# Nanobody mutants against a bacterial DUF2829 domain-containing protein

The target, a bacterial DUF2829 domain-containing protein (possibly one domain of it): MKYQVVLRGENFQLMSEGKVKNLGFFTTRWVKAESVEDAEQQAVALIKRDDFLIAMMVDQPTLQPMIYLEEIAVAKWWKRVGGKGYSFWEMEPDAVAK

The starting nanobody, numbered sequentially along its chain: QVQLVETGGGLVQPGGSLRLSCTASGFTFSSSWMYWVRQAPGKGLEWLSEISPSGSFISYADSVKGRFTISRDNAKNTLYLQMNSLQPDDTAVYFCAKPKFGVPFFAPGFDYWGQGTQVTVSS

Predicted structure:
Amino acid sequence: MKYQVVLRGENFQLMSEGKVKNLGFFTTRWVKAESVEDAEQQAVALIKRDDFLIAMMVDQPTLQPMIYLEEIAVAKWWKRVGGKGYSFWEMEPDAVAK
Amino acid sequence: QVQLVETGGGLVQPGGSLRLSCTASGFTFSSSWMYWVRQAPGKGLEWLSEISPSGSFISYADSVKGRFTISRDNAKNTLYLQMNSLQPDDTAVYFCAKPKFGVPFFAPGFDYWGQGTQVTVSS
């Protein structure tokens, strides 16, 4: 069964234009899986191996970057599969306590 | 209540091997991402390895890659760390750990830990 998995990232400290920014993101992955739990695991693994994120992370982070499941649904056959991009937002300092 | 109990530590000579075990209870082990971390004397925590619930995703810190192997047996609720080619710098208390929710991208921030097991590498 194919699943649409929306993941939320928090506390990703990325180097951008010579400056460190603390970013959150949303991203979507489509995975073929046997269960919701398997789909989540596969989608998380894809993010953890994403060379883009790995290359941009600072060498000595001061915050714990975390991945959370935001939404998961069985993918509808008529829905267009989206790209693998990230929708970033800059996190407020007091939002890091989670 | 969540419990994690590490065993298998001890004194070993440089170049030796040890196998650590972590027995889990109080949560669904087979659905949890699991971690090994260590703390050397006077140092902060060092993340070592990560394993997904099914064991299909595994990663290691550069400091242990090629020498340590993480594995799990979900039927026995047990996490393992096989440590080969041990060096004096590997001397530490070793912990298994998990977050309450979410999955850390790489550095540990864990809500649940075991008591730890001491590994000492010395001639």
């Amino acid at each position: 069964m194919k699943y649409q998995v929306v993941l939320r990232g928090e506390n990703f400290q990325l180097m951008s234009e010579g400056k460190v920014k603390n970013l959150g993101f949303f991203t979507t992955r489509w995975v073929k899986a046997e269960s919701v739990e398997d789909a989540e695991q596969q989608a998380v693994a894809l993010i953890k191996r994403d060379d883009f994120l790995i290359a941009m992370m600072v060498d000595q982070p001061t915050l714990q970057p975390m991945i959370y499941l935001e939404e998961i649904a069985v993918a509808k056959w008529w829905k267009r599969v989206g790209g693998k991009g990230y929708s970033f937002w800059e996190m407020e300092p007091d939002a890091v306590a989670k | 209540q969540v419990q994690l109990v590490e065993t298998g530590g001890g004194l070993v000579q440089p170049g030796g091997s040890l196998r650590l075990s972590c027995t889990a209870s109080g949560f669904t082990f087979s659905s949890s991402w699991m971690y090994w971390v260590r703390q050397a004397p006077g140092k902060g925590l060092e993340w070592l390895s990560e394993i997904s619930p099914s064991g299909s995703f595994i990663s290691y810190a550069d400091s242990v890659k090629g020498r340590f192997t993480i594995s799990r047996d979900n039927a026995k609720n047990t996490l393992y760390l096989q440590m080969n080619s041990l060096q004096p710098d590997d001397t530490a208390v070793y912990f298994c750990a998990k977050p309450k929710f979410g999955v850390p991208f790489f550095a540990p921030g864990f809500d649940y830990w075991g008591q730890g097991t001491q590994v000492t590498v010395s001639s």

All structures and outcomes here are computed predictions that have not been checked by experiment.

## 1. A107G

The A107G mutant looked, in the model, like a far better binder than the starting design. With alanine at this CDR3 position, the nanobody could not be placed reliably on the target. With glycine it could, although G107 only grazed the target's Q64. So little contact does not explain the gain, but glycine may have allowed a loop shape that alanine disfavored. A107G was carried forward.

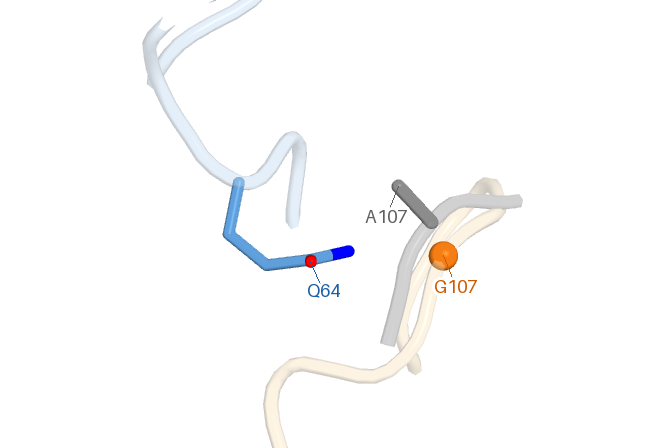
A107G beside target Q64, with the old side chain in gray, the new residue in orange and the target's residues in blue. Throughout, dashed lines are the polar contacts of just the one model drawn; only those that persist from model to model count as bonds in the text.

## 2. F57Y

The F57Y mutant was predicted to bind more strongly than the best design so far. Both rings at this CDR2 position lay against A45, K48 and R49 on a target helix, so no new contact accounted for the difference. Tyrosine keeps the flat aromatic face and adds a hydroxyl, which may suit the polar surroundings of a lysine and an arginine. F57Y was kept.

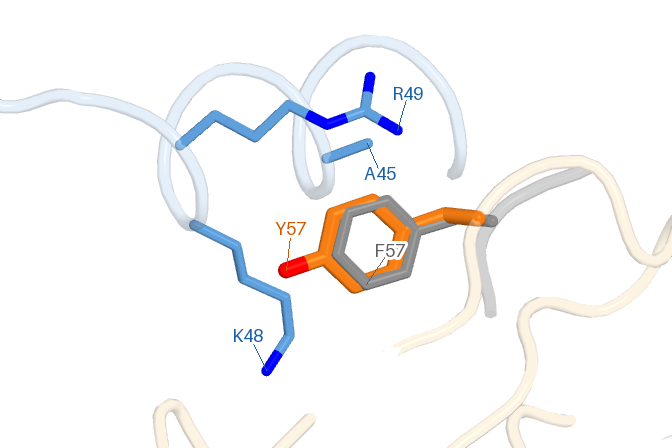
F57Y with target residues A45, K48 and R49.

## 3. S52H

The S52H mutant's affinity was estimated to be far lower than that of the best design so far. S52, in CDR2, had formed a hydrogen bond with Q41 on the target helix, whereas the histidine version gave no dependable complex. Histidine can form hydrogen bonds too, but its ring was probably too large for the space serine occupied. S52 stayed.

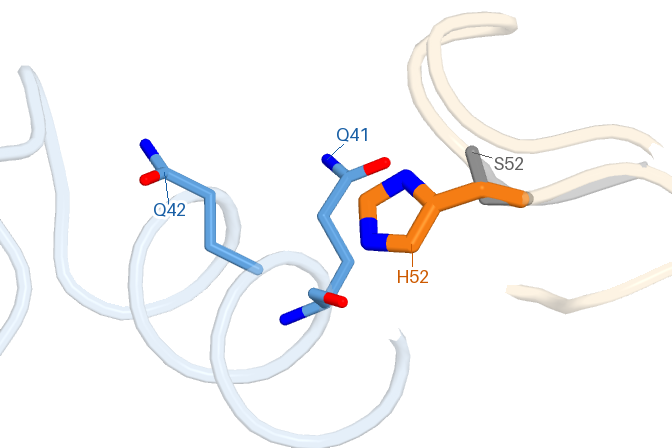
S52H laid onto the earlier design's pose, with target Q41 and Q42.

## 4. Y57I and V103F

Together, Y57I and V103F seemed to leave predicted affinity far lower. The binder's Y57 had covered target A45, K48 and R49. V103, in CDR3, had rested on target V44 while its backbone hydrogen-bonded to that of I67, in a target strand.

The double mutant had no convincing binding mode. Losing a ring at 57 and crowding one in at 103 are both plausible causes, and this mutant could not separate them. Neither mutation was kept.

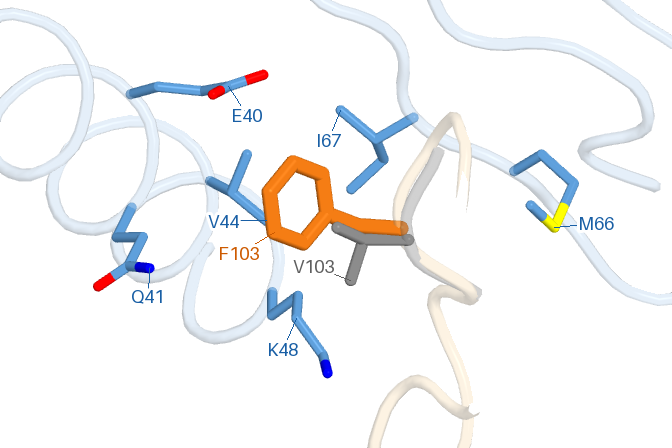
V103F with target residues including V44, K48, M66 and I67.

## 5. Y57E

With Y57E, modelled binding worsened sharply. The tyrosine had lain across target A45, K48 and R49, and with glutamate the nanobody's placement became uncertain. An acid might look attractive beside two basic residues, but the result suggests that broad contact from a ring mattered more here than complementary charge. Y57 remained.

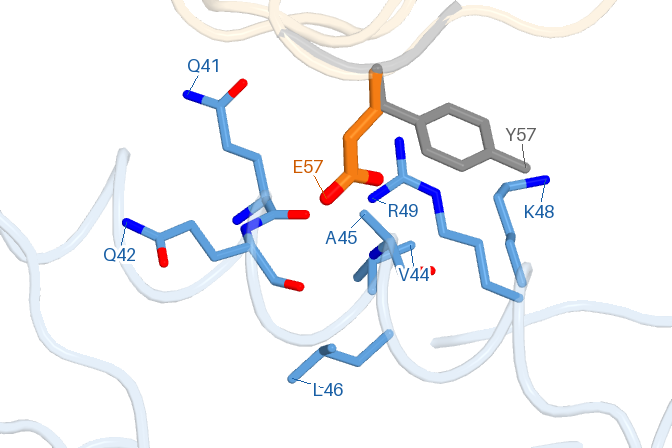
Y57E laid onto the earlier design's pose, with target residues including A45, K48 and R49.

## 6. F105D

The F105D mutant came out of the prediction as a far worse binder than the best design so far. F105, in CDR3, had nestled among target F12, I47, K48, L53 and P65. It had also made a backbone hydrogen bond to K48 and a backbone-to-backbone one with P65.

Aspartate gave no trustworthy complex, probably because a short, charged side chain could not fill this largely hydrophobic pocket and would be costly to bury. F105 was retained.

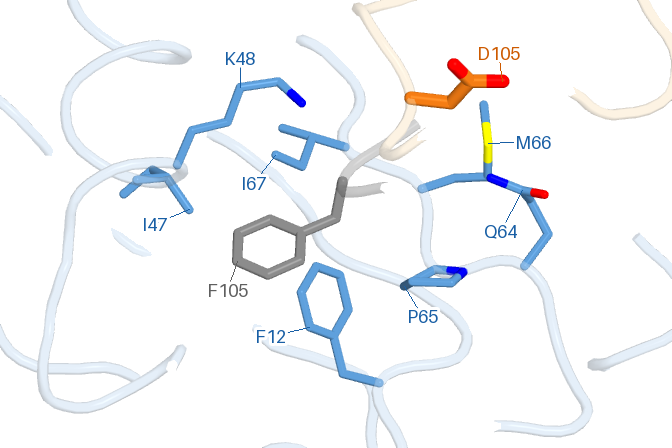
F105D laid onto the earlier design's pose, with target residues including F12, I47, K48 and P65.

## 7. S54T and Y57R

The mutant carrying S54T and Y57R was computed to bind far less strongly than the best design so far. In CDR2, S54 had held target Q41 through both backbone and side-chain hydrogen bonds, and Y57 had leaned on target A45, K48 and R49. No reliable arrangement emerged after the change.

Threonine's extra methyl might have crowded Q41, or arginine might have been repelled by K48 and R49. The blame could not be assigned to either alone, and both were dropped.

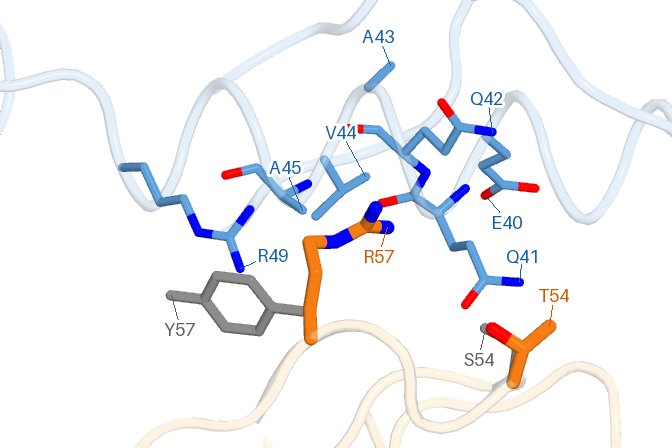
S54T and Y57R laid onto the earlier design's pose, with target residues including Q41, A45 and R49.

## 8. F106D and P108L

With F106D and P108L, affinity was estimated to be higher than that of the best design so far. Both positions lie in CDR3. D106 gave up the phenylalanine's contacts with target M57, P61 and P65 but kept its backbone hydrogen bond to target Q64. Where P108 had only brushed Q64, L108 made a backbone hydrogen bond to it. The binder's F105 also gained contact with target I67.

Replacing proline frees a backbone NH and relaxes the chain, which may have helped the loop settle, though this mutant alone could not show which mutation mattered. Both were carried forward.

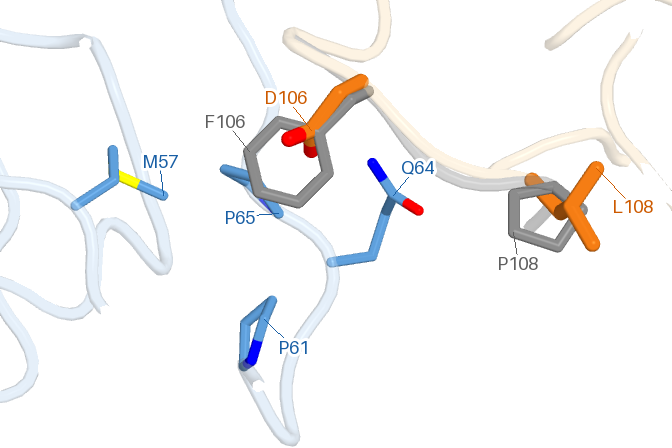
F106D and P108L with target M57, P61, Q64 and P65.

## 9. W33Y

W33Y appeared to leave modelled affinity far lower. W33, in CDR1, had spanned Q41, V44 and K48 along the target helix, whereas tyrosine made only glancing contact with Q41. Elsewhere, the binder's Y57 came away from target K48 and R49, and F105 lost its backbone hydrogen bond to K48. The larger indole ring probably helped seat the helix against all three CDR loops. W33 stayed.

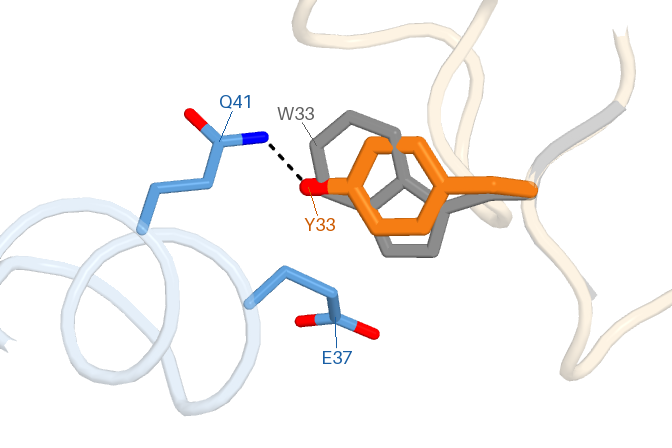
W33Y with the old binder laid onto the new pose, beside target E37 and Q41.

## 10. D106P

For D106P, predicted binding worsened. Proline preserved the backbone hydrogen bond to target Q64, but the neighboring binder residue F105 lost its backbone hydrogen bond to target K48 while picking up contact with M57. Proline's restricted geometry may have nudged CDR3 out of its preferred shape. D106 was retained.

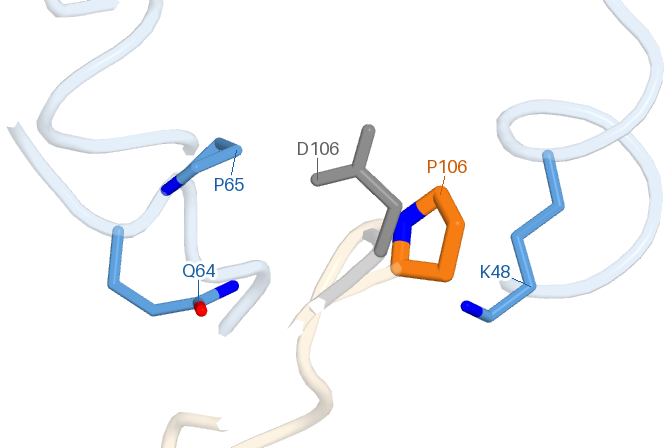
D106P with target K48, Q64 and P65.

## 11. V103I

The V103I mutant looked like a worse binder than the best design so far, according to the model. Like valine, isoleucine sat against target V44 and paired its backbone with that of I67. The binder's F105 even gained contact with target M57. These contacts do not explain the decline, although the position may have had little room for extra bulk, which would also fit the double mutant containing V103F. V103 remained.

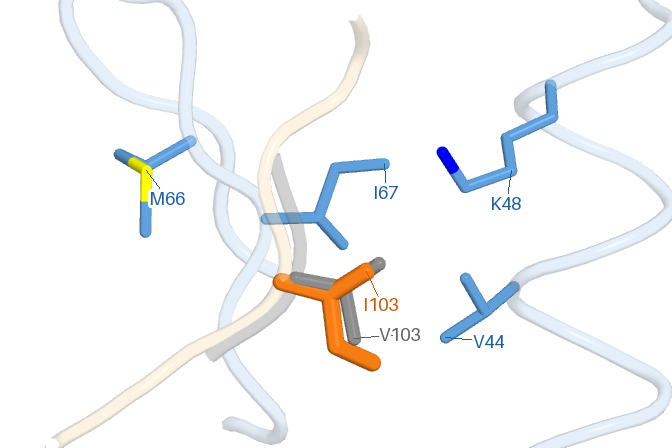
V103I with target V44, K48, M66 and I67.

## 12. D106F

The D106F mutant was expected to bind about as strongly as the best design so far. Restoring phenylalanine recovered the contacts with target M57, P61 and P65 and kept the backbone hydrogen bond to Q64, yet brought no clear benefit.

This mutant also differed by P108L alone from the design that preceded mutant 8. That earlier gain therefore most likely came from the change at 108. D106 stayed in place.

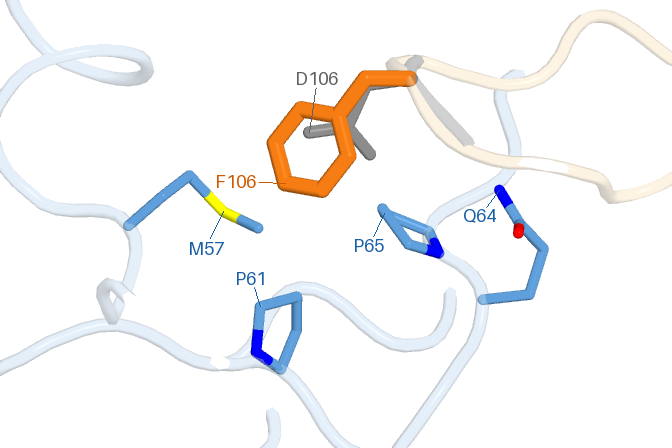
D106F with target M57, P61, Q64 and P65.

## 13. D106Y

The D106Y mutant's estimated affinity was close to that of the best design so far. Tyrosine behaved like phenylalanine, lying against target M57, P61 and P65 while the backbone bond to Q64 persisted. With an acid and two aromatics performing alike and proline doing worse, backbone geometry seemed to matter more at 106 than side-chain contact. The mutation was not adopted.

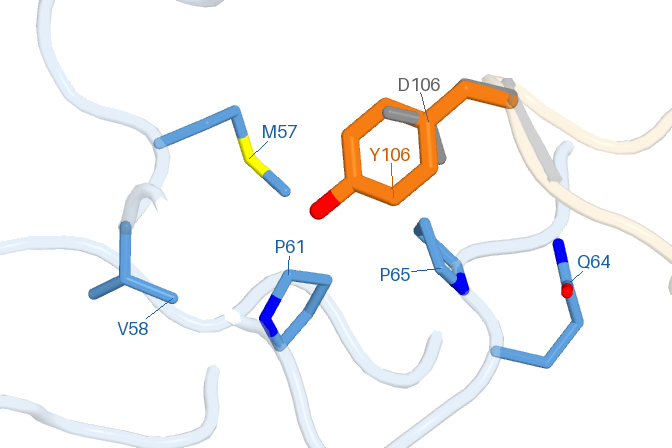
D106Y with target M57, V58, P61, Q64 and P65.

## 14. P53T

P53T seemed to leave predicted affinity about where it was. In CDR2, proline had rested against target Q41, and threonine replaced that contact with backbone and side-chain hydrogen bonds to the same residue. Polar groups must give up bonds to water to pair at an interface, so the exchange may have been roughly even. P53 was kept.

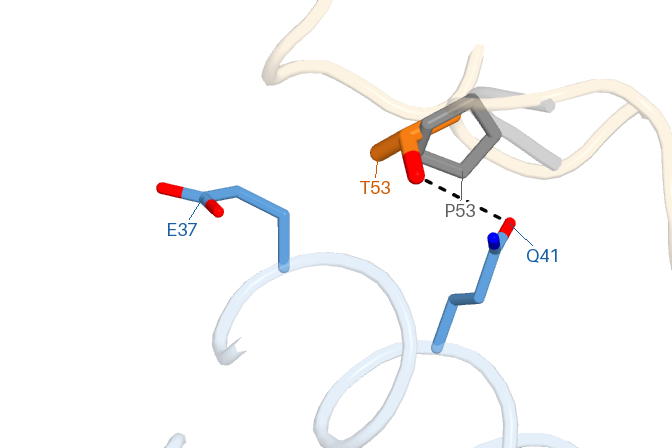
P53T with target E37 and Q41.

## 15. W33Q and E50W

When W33Q was combined with E50W, computed binding worsened greatly. The binder's W33 had covered target Q41, V44 and K48, and E50, in CDR2, had formed a salt bridge with K48. The mutant could not be positioned with any certainty.

A tryptophan at 50 apparently could not make up for removing both the original ring and the negative charge, though the cost of each mutation remained unknown. Both were discarded.

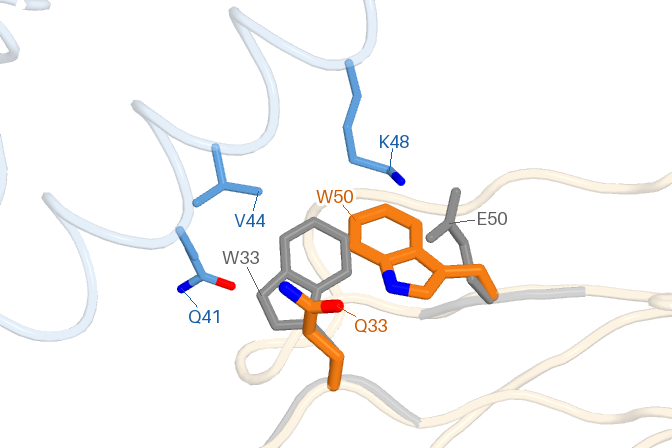
W33Q and E50W laid onto the earlier design's pose, with target Q41, V44 and K48.

## 16. G109A

The G109A mutant was modelled as a worse binder than the best design so far. G109, in CDR3, had made a backbone hydrogen bond to target Q64. Alanine touched Q64 but no longer made that bond. Its methyl group, or its narrower range of backbone angles, may have spoiled the alignment. G109 stayed.

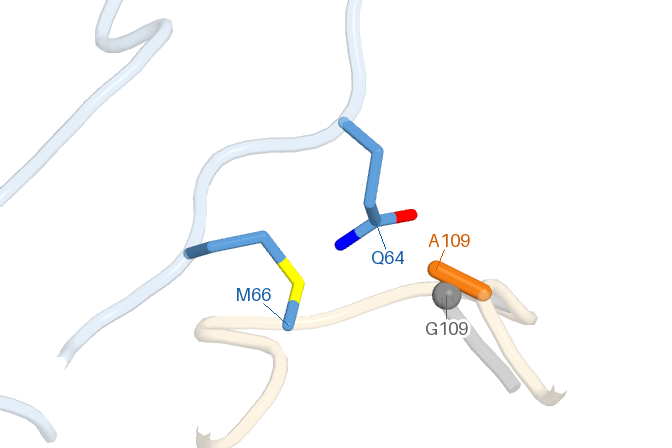
G109A with target Q64 and M66.

## The best design and what the target favors

The best design overall was mutant 8, which carried F57Y, F106D, A107G and P108L. It was predicted to bind far better than the starting nanobody, with a confidently modelled interface.

Its sequence: QVQLVETGGGLVQPGGSLRLSCTASGFTFSSSWMYWVRQAPGKGLEWLSEISPSGSYISYADSVKGRFTISRDNAKNTLYLQMNSLQPDDTAVYFCAKPKFGVPFDGLGFDYWGQGTQVTVSS

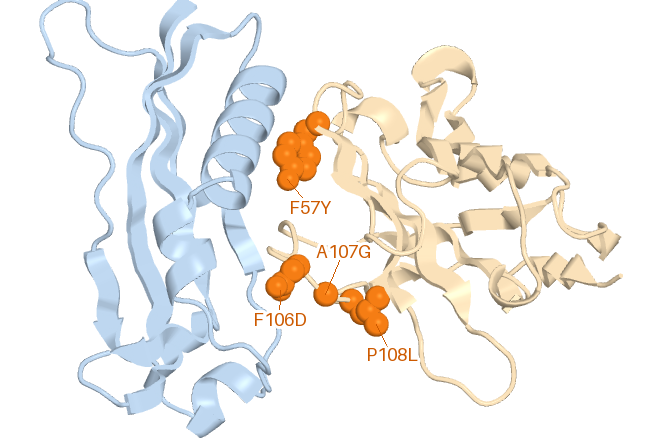
The whole final complex, with the target in pale blue, the binder in pale orange and the side chains that differ from the start as orange spheres.

Along the target helix from Q41 to R49, the predictions favored broad aromatic side chains on the binder: tryptophan at 33, and tyrosine over phenylalanine at 57. Small polar residues at 52 and 54 supplied hydrogen bonds to target Q41, and the binder's E50 paired with target K48, although 50 and 54 were never changed alone. Position 53 accepted either proline or threonine.

In CDR3, the predictions favored a compact valine at 103 and a phenylalanine at 105, seated among target F12, K48, L53, P65 and I67. Both residues also bonded backbone to backbone with the target. The stretch after them appeared to depend mainly on backbone shape and hydrogen bonds to target Q64, with glycine preferred at 107 and 109 and leucine over proline at 108. Position 106 took aspartate, phenylalanine or tyrosine about equally well.

The predictions argued against extra bulk at 52, 103, 107 or 109, a smaller ring at 33, an acid in place of the aromatic at 57 or 105, and proline at 106 or 108.